The target is an ArsR-related transcription regulator from Thermoplasma.

Target sequence: MSHYISIMESSCKVIKLRSPDLSDYEDREKIVESLASKVRLAILDLMVEYGEVCTCELVPALGLSQPTITIHLSKLYEAGIIEKREVKKFTFYHINPRYSGIVESVLRLR

Starting antibody Fv, with the heavy and light chains each numbered sequentially: VH: EVQLQESGTELVKPGASVKISCKASGYTSTVAYMHWVKQRPEQGLEWIGYILTYDGKTKYNEKFKVKATLTADQSSSTAYMQLNSLTSEDSAVYFCKRAGYTPAQGEYWGQGTTLTVSS VL: DIELTQSPSSLSASLGGKVTITCKASQDIIINLGWYQHKPGKGPRLLIHYAEILQPGIPSRFRGSGSGRDYSFSISNLEGGDIATYYCLQRYDGYTFGGGTKLEIK

Here is the predicted structure of the unmutated complex.
């Protein structure tokens, strides 16, 4: 028994895989995490529908508090998925076209 | 950029059906809310409905729920509107439309399809 | 079902002048109102959304205002290129166009 286990361990040669540097994936992780929410997917879907949306109309559309909406928008914005513009007293958000491909892919999941 | 190309002008008889197409090109756009709008010179513009081109989800103006049927072909980026039981009231220009992704892109509109229903 | 009453149905004005068009909703639409320009042979063009917010590239001589049920649209310093039919649109509940205003410039 002990001899068999020792032989398997000493003769078990595994092809060495490349050791990835996990820090290379931090930006991609943030992007993917920003999309992992039904609320944020709904926000993106509204942006596909209307082109751009303001914070004020997302509150009644989603039935969530303004602070909650702001957190969700911040997560998308900090990941670069959405862009904003301020006009008068409004802040409008739209999908960053650089990421429209992944947004569409995630929305097509079904 | 994205361009919407509609099918050509149609001349049809009352009681027939017609199917108008709207093909998106230029930019890959596989998820779009494609809207349809009716324009008559003396009655202006009317919203017919939309279709989500990816999964075929629709929303209709109640006025057009029986008159119009919206469909889409995922693989060709083409939306369709079928109009049934045509009457002279259906003679109009029909537009397809979708939003752009940015404010600078605005909206994309087809060139319009003129439908004439001759009595 | 939300109705929009747009006034006037037509109007005529001089180059360099100013016109004002109104749109009254059958209920409060909380600034969910846009203004479109439609020229023959082309698709409509969105000028203003959210009652007062100009789309990029639209000159500031186009202006929108209003709240609740009562909305207003004006064009200052009229140019020949402004000959068109103008429509208001609500998107608060479904989509409803106003009856349109034909603008002619003499």
């Amino acid at each position: 028994m002990s001899h068999y286990i020792s032989i398997m361990e000493s003769s078990c040669k595994v092809i060495k895989l490349r050791s990835p540097d996990l820090s290379d994936y931090e930006d991609r992780e943030k992007i993917v995490e920003s999309l992992a929410s039904k609320v944020r997917l709904a926000i993106l879907d509204l942006m596909v529908e209307y082109g751009e949306v303001c914070t004020c109309e997302l509150v009644p559309a989603l039935g969530l508090s303004q602070p909650t909406i702001t957190i969700h928008l911040s997560k998308l914005y900090e990941a670069g998925i959405i862009e904003k513009r301020e006009v008068k007293k409004f802040t409008f958000y739209h999908i960053n076209p650089r990421y429209s491909g992944i947004v569409e892919s995630v929305l097509r999941l079904r | 950029e994205v361009q919407l190309q509609e099918s050509g002008t149609e001349l049809v008889k009352p009681g027939a059906s017609v199917k108008i197409s709207c093909k998106a090109s230029g930019y890959t756009s596989t998820v779009a809310y494609m809207h349809w709008v009716k324009q008559r010179p003396e009655q202006g513009l009317e919203w017919i409905g939309y279709i989500l081109t990816y999964d075929g989800k629709t929303k209709y103006n109640e006025k057009f729920k029986v008159k119009a049927t919206l469909t889409a072909d995922q693989s060709s980026s083409t939306a369709y509107m079928q109009l049934n039981s045509l009457t002279s009231e259906d003679s109009a220009v029909y537009f397809c439309k979708r939003a752009g992704y940015t404010p600078a892109q605005g909206e994309y509109w087809g060139q319009g399809t003129t439908l004439t229903v001759s009595s | 079902d939300i109705e929009l009453t747009q006034s006037p149905s037509s109007l005529s004005a001089s180059l360099g002048g100013k016109v004002t068009i109104t749109c009254k909703a059958s209920q409060d639409i909380i600034i969910n109102l846009g203004w479109y320009q439609h020229k023959p042979g082309k698709g409509p063009r969105l000028l203003i959304h959210y009652a007062e917010i100009l789309q990029p590239g639209i000159p500031s001589r186009f202006r929108g205002s209003g709240s609740g049920r009562d909305y207003s649209f004006s064009i200052s310093n009229l140019e020949g290129g402004d000959i068109a039919t103008y429509y208001c649109l609500q998107r608060y509940d479904g989509y409803t166009f106003g009856g349109g205003t034909k603008l002619e410039i003499k």

All structures here are models, and every effect on binding is predicted from them rather than measured.

The first step combines heavy p.Tyr54Phe, heavy p.Ala99Glu and light p.Ile31Phe. In their presence, predicted binding appears greatly diminished relative to the parent, the best design so far, which is replaced only when a variant improves on it. In the parent, heavy Tyr54 hydrogen-bonds to the backbone of target Arg108, heavy Ala99 grazes target residues Val48 to Gly51, and light Ile31 rests on target Phe90. The variant has no reliable pose. A glutamate near target Glu49 might be repelled, but no single change can be blamed.

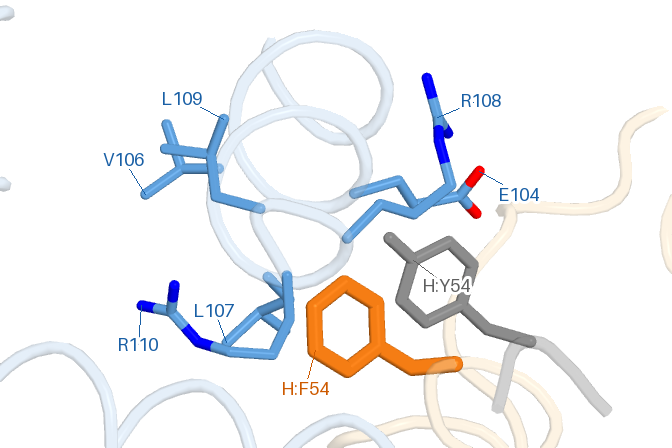
Heavy p.Tyr54Phe near target Leu107, Arg108 and Arg110, with the variant laid onto the parent's pose, the old side chain gray, the new one orange and target residues blue. Throughout, dashed lines are the polar contacts of just the one model drawn; some don't hold up in repeat predictions, and the text doesn't count them.

Introducing heavy p.Ala99Gly alone lowers predicted affinity. The alanine's slight contact with target Val48 to Gly51 gives way to a complex that cannot be modeled with confidence. Glycine removes a methyl group and frees the backbone, so alanine may matter more for steadying CDR-H3 than for touching the target.

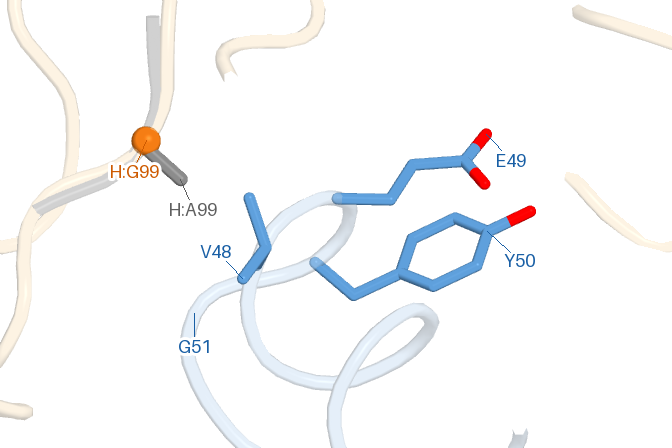
Heavy p.Ala99Gly beside target Val48, Glu49, Tyr50 and Gly51.

For the variant with heavy p.Tyr101Asn and light p.Glu52Val, computed affinity falls sharply. Heavy Tyr101 lies against target Ile95, Ser100 and Glu104 and hydrogen-bonds to the last, while light Glu52 forms a salt bridge with target Lys88. No dependable pose emerges for the variant. Asparagine lacks the ring's reach and valine has no charge, so either could be costly.

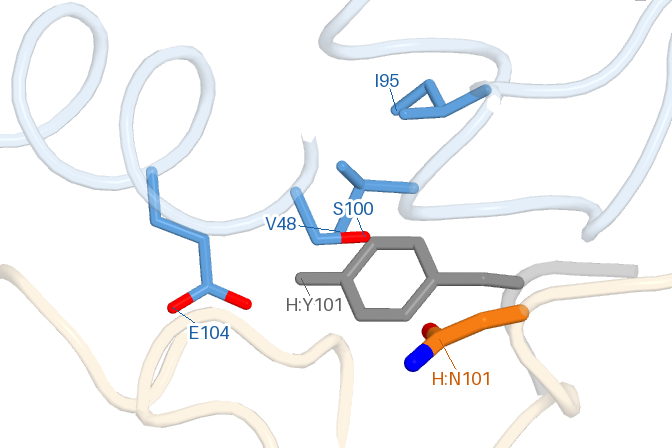
Heavy p.Tyr101Asn with target Ile95, Ser100 and Glu104.

Modeling suggests that, with heavy p.Val31Phe and p.Tyr33Leu, the binder loses much of its affinity. Heavy Val31 sits against target Glu104 and Arg108. Heavy Tyr33 covers target Asp45, Val48 and Glu49, hydrogen-bonding to Asp45. The new pose is uncertain, but leucine cannot supply that bond, and phenylalanine may crowd a site that fits valine.

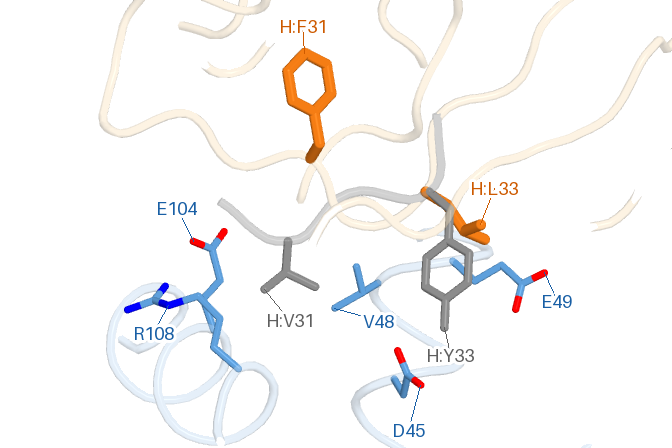
Heavy p.Val31Phe and p.Tyr33Leu, laid onto the parent's pose, with target Asp45, Val48, Glu49, Glu104 and Arg108.

In the presence of heavy p.Thr102Val, predicted binding appears much weaker. The threonine nestles against target His94 and Pro97, whereas the valine variant finds no convincing pose. The two side chains are nearly the same shape, so these contacts do not explain the loss. The hydroxyl may help organize the loop or suit a partly wet environment.

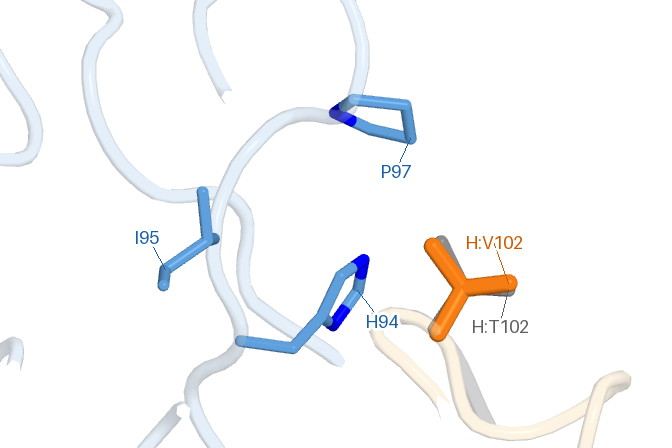
Heavy p.Thr102Val beside target His94, Ile95 and Pro97.

Introducing light p.Asn32Leu increases predicted affinity, and this variant becomes the parent. Both side chains only brush target Glu57. Elsewhere, light His49 loses contact with target Phe92, and light Pro56 with target Arg85. The contacts offer no explanation for the gain, which could come from an effect on the shape of CDR-L1.

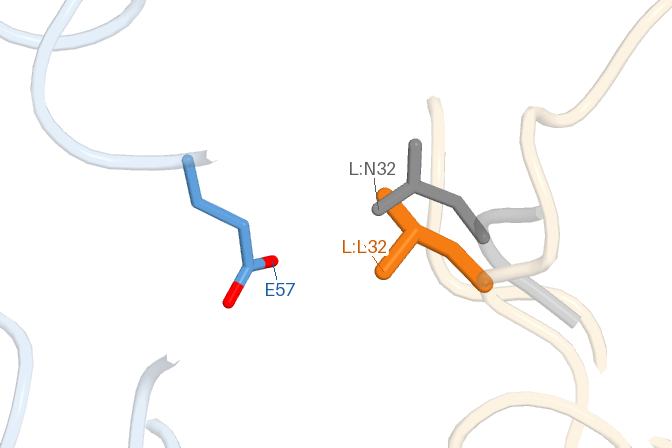
Light p.Asn32Leu next to target Glu57.

For the variant with heavy p.Ser29Phe, heavy p.Tyr54Phe and light p.Leu54Trp, computed affinity rises, and all three changes are carried forward. Light Leu54 only skims target Arg85, but tryptophan makes a backbone hydrogen bond to it and lies against target Lys88, whose long side chain suits a broad ring. Heavy position 54 trades contact with target Leu107 for contact and a backbone hydrogen bond with Arg110, while keeping Arg108. Heavy Phe29 makes no lasting contact where serine grazed target Glu104, and heavy Thr28 takes over from Thr30 in bonding to that glutamate. The credit cannot be divided among the three.

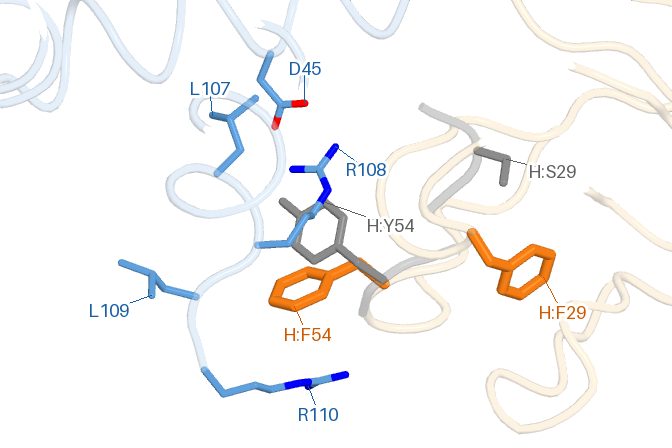
Heavy p.Tyr54Phe and p.Ser29Phe, with target Leu107, Arg108 and Arg110.

Modeling suggests that, upon heavy p.Thr28Ile, p.Val31Ile and p.Ala99Pro, the binder loses affinity. Heavy Ile28 still touches target Glu104 but cannot make threonine's hydrogen bond. Heavy Ile31 adds target Leu107 and Arg108 to valine's packing, and heavy Pro99 presses on target Glu49, which alanine only grazed. More contact is not necessarily better: the lost bond or proline's constraint on the loop may outweigh it.

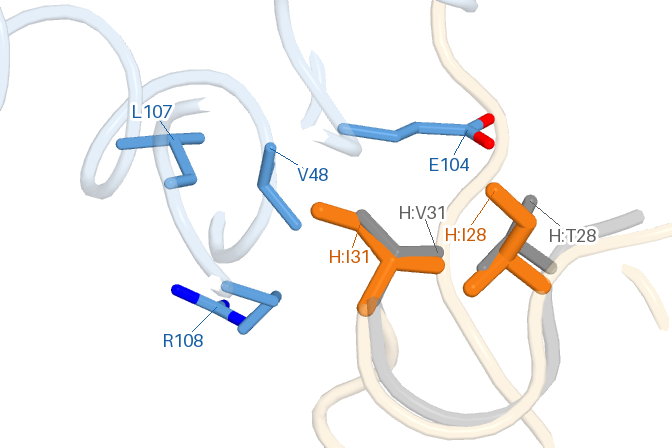
Heavy p.Val31Ile and p.Thr28Ile with target Val48, Glu104, Leu107 and Arg108.

In the presence of heavy p.Tyr101Lys and light p.Leu32Gln, predicted binding appears severely diminished. Heavy Lys101 forms a salt bridge with target Glu104 but gives up tyrosine's packing on Ile95 and Ser100, and heavy Thr28 loses its bond to Glu104. Light Gln32, like leucine, hardly reaches target Glu57. An exposed ion pair may be a poor substitute for a fitted ring, although the glutamine also replaces a residue that had helped.

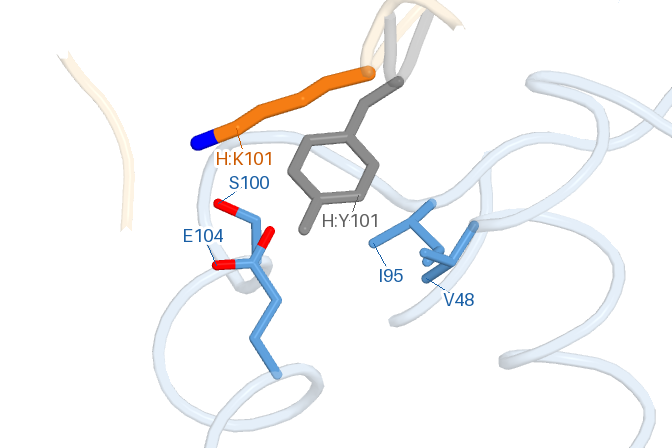
Heavy p.Tyr101Lys with target Ile95, Ser100 and Glu104.

Introducing heavy p.Tyr101Lys with light p.Tyr50Thr and p.Arg91Lys greatly decreases predicted affinity. This time heavy Lys101 makes no salt bridge and only brushes target Ile95. Light Thr50 keeps tyrosine's hydrogen bond to target Glu57 and contact with Phe92, but loses the packing on Cys54 and Glu57 and the bond to the Cys54 backbone. Light Lys91 preserves arginine's salt bridge to target Glu57 and contact with target Tyr50. Losing two aromatic rings is the likeliest cost.

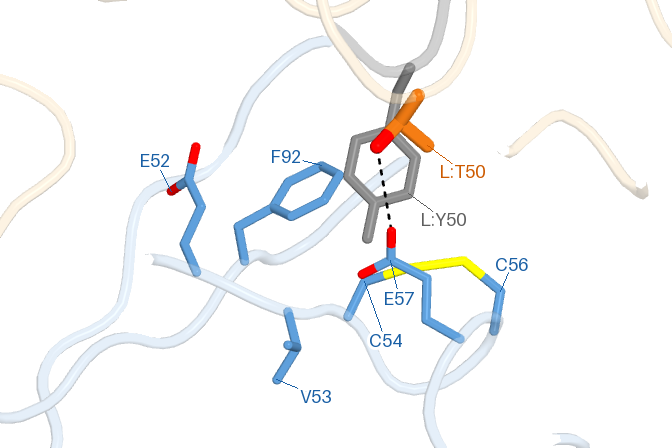
Light p.Tyr50Thr with target Cys54, Glu57 and Phe92.

For the variant with heavy p.Tyr33Asn, heavy p.Phe54Gln and light p.Arg91Phe, computed affinity falls steeply. In the parent, these positions hold the hydrogen bond to target Asp45, the packing on target Arg108 and Arg110, and the salt bridge to target Glu57, respectively. The variant cannot be placed reliably. Removing two rings and a complementary charge plausibly weakens several anchors at once.

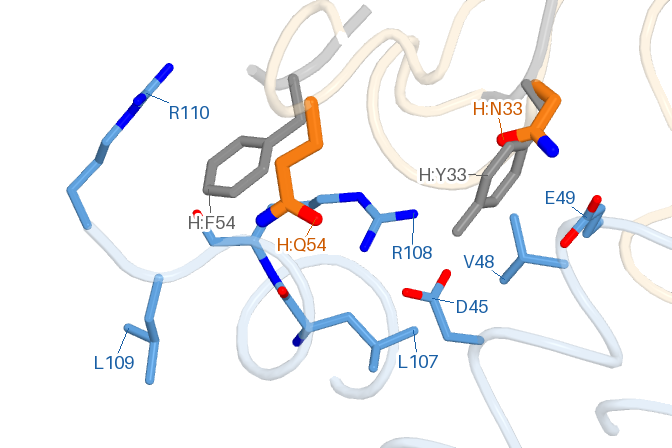
Heavy p.Phe54Gln and p.Tyr33Asn, laid onto the parent's pose, with target Asp45, Val48, Glu49, Arg108 and Arg110.

Modeling suggests that, with heavy p.Leu52Arg, the binder retains about the same affinity, so the parent stays. Leucine just reaches target Arg108, whereas arginine forms a salt bridge with target Asp45. However, heavy Thr30 and Val31 lose their backbone hydrogen bonds to target Arg108, and heavy Phe54 slips off it. These gains and losses may roughly cancel.

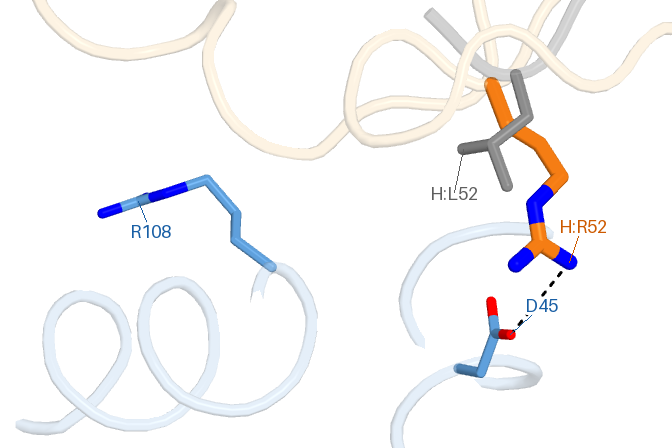
Heavy p.Leu52Arg with target Asp45 and Arg108.

In the presence of light p.Ile31Trp and p.His49Glu, predicted binding appears diminished. Light Ile31 touches target Phe90, and light His49, a framework residue, hydrogen-bonds to target Glu52. Neither replacement holds a steady contact, and neighboring light-chain contacts with target Cys54 and Lys88 are lost. Putting a glutamate opposite target Glu52 probably turns attraction into repulsion, though the bulky tryptophan could contribute.

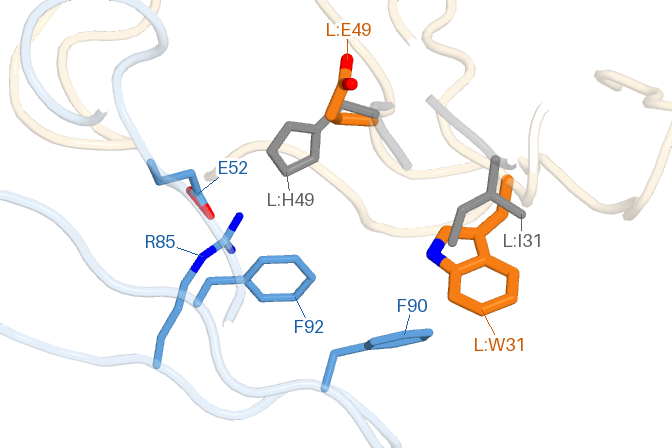
Light p.His49Glu and p.Ile31Trp with target Glu52, Phe90 and Phe92.

Introducing light p.Ile53Glu reduces predicted affinity. The isoleucine fits against target Val87, Lys88, Phe90 and Phe92. Glutamate keeps only Val87 and gains a salt bridge to target Arg85, while light His49 loses its hydrogen bond to target Glu52. This largely nonpolar strand surface seems to reward hydrophobic cover more than an added ion pair.

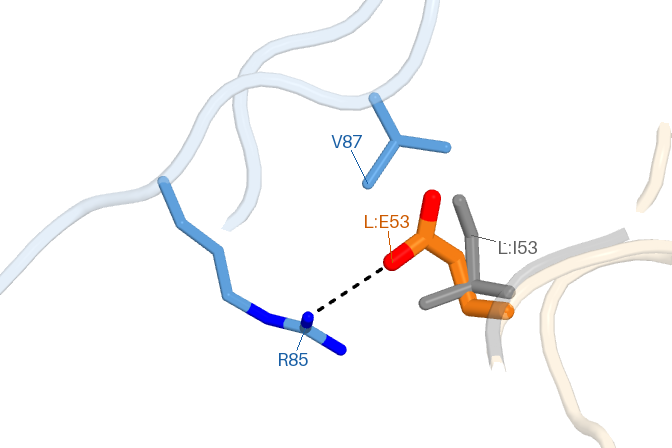
Light p.Ile53Glu with target Arg85 and Val87, the parent laid onto the variant's pose.

For the variant with heavy p.Leu52Arg and light p.Ile31Met, computed affinity rises, making it the new parent. Heavy Arg52 again swaps a glancing contact with target Arg108 for a salt bridge to Asp45. Heavy Thr30 now hydrogen-bonds to target Glu104 and Arg108, and heavy Val31 reaches Leu107, although the Thr28 bond and two backbone bonds to Arg108 disappear. Light Met31 lets go of target Phe90. Since the arginine alone made little difference, the gain seems to need the methionine, by itself or in combination, yet no contact of its own shows why.

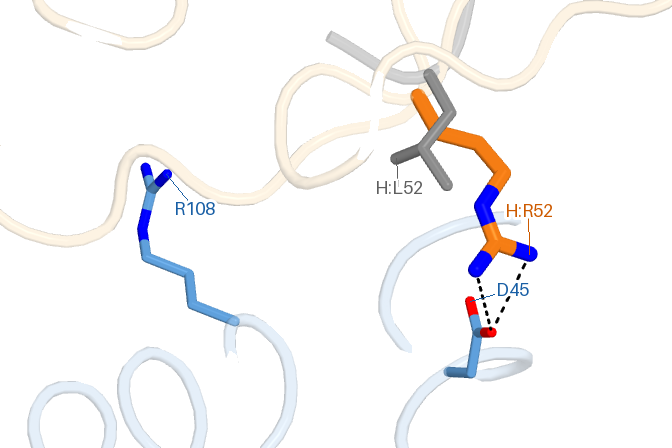
Heavy p.Leu52Arg between target Asp45 and Arg108.

Modeling suggests that, with light p.Leu32Arg, affinity stays about level, and the change is not kept. Leucine now rests against target Glu57. Arginine forms a salt bridge there and hydrogen-bonds to target Tyr50, but light Arg91 loses its own bridge to Glu57, and light Ile30 leaves target Pro60. One arginine apparently just displaces another.

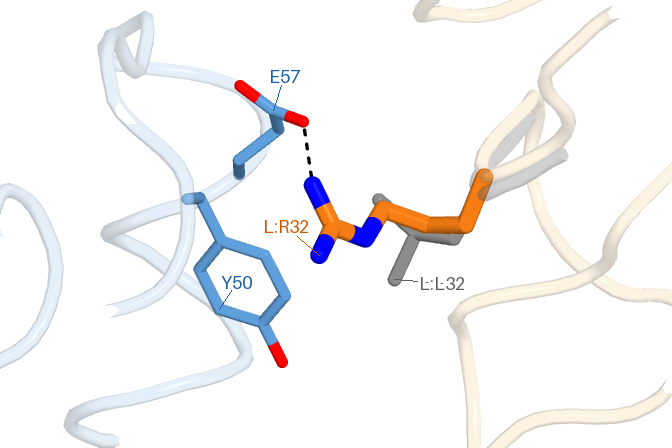
Light p.Leu32Arg with target Tyr50 and Glu57.

The best design overall carries heavy p.Ser29Phe, p.Leu52Arg and p.Tyr54Phe with light p.Ile31Met, p.Asn32Leu and p.Leu54Trp. It has a confidently modeled interface and is predicted to bind far better than the starting antibody.

Final sequence: VH: EVQLQESGTELVKPGASVKISCKASGYTFTVAYMHWVKQRPEQGLEWIGYIRTFDGKTKYNEKFKVKATLTADQSSSTAYMQLNSLTSEDSAVYFCKRAGYTPAQGEYWGQGTTLTVSS VL: DIELTQSPSSLSASLGGKVTITCKASQDIIMLLGWYQHKPGKGPRLLIHYAEIWQPGIPSRFRGSGSGRDYSFSISNLEGGDIATYYCLQRYDGYTFGGGTKLEIK

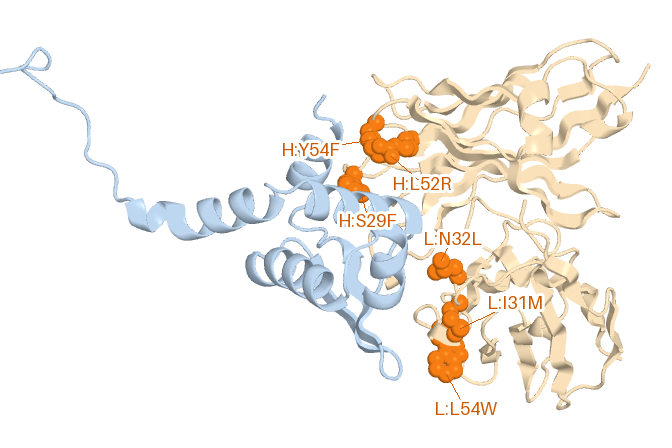
The whole final complex, with the target pale blue, the binder pale orange and side chains that differ from the start as orange spheres.

Against this target, the predictions favor a heavy chain that meets the helices with both packing and hydrogen bonds. Heavy Tyr33 covers target Asp45, Val48 and Glu49, with heavy Arg52 pairing with Asp45, while the compact heavy Thr30 and Val31 engage target Glu104 and Arg108. In CDR-H3, alanine is preferred to glycine at 99 and threonine to valine at 102, where Thr102 and Pro103 lie against target His94. Heavy Tyr101 also looks worth keeping: it is not a steady contact in the final model, but every variant replacing it, always alongside other changes, fares far worse.

On the light chain, the predictions favor an aromatic Tyr50 and a hydrophobic Ile53 over target Phe90 and Phe92, with Trp54 alongside target Lys88 and leucine rather than asparagine at 32. Polar partners complete the fit: light His49 with target Glu52, light Glu52 with target Lys88, light Arg91 with target Glu57, and light Tyr95 with target Glu49. The models discourage shrinking the interface tyrosines, placing acids beside the target's glutamates, and trading nonpolar packing for charge. A new salt bridge appears to add little when it costs contacts the binder already has.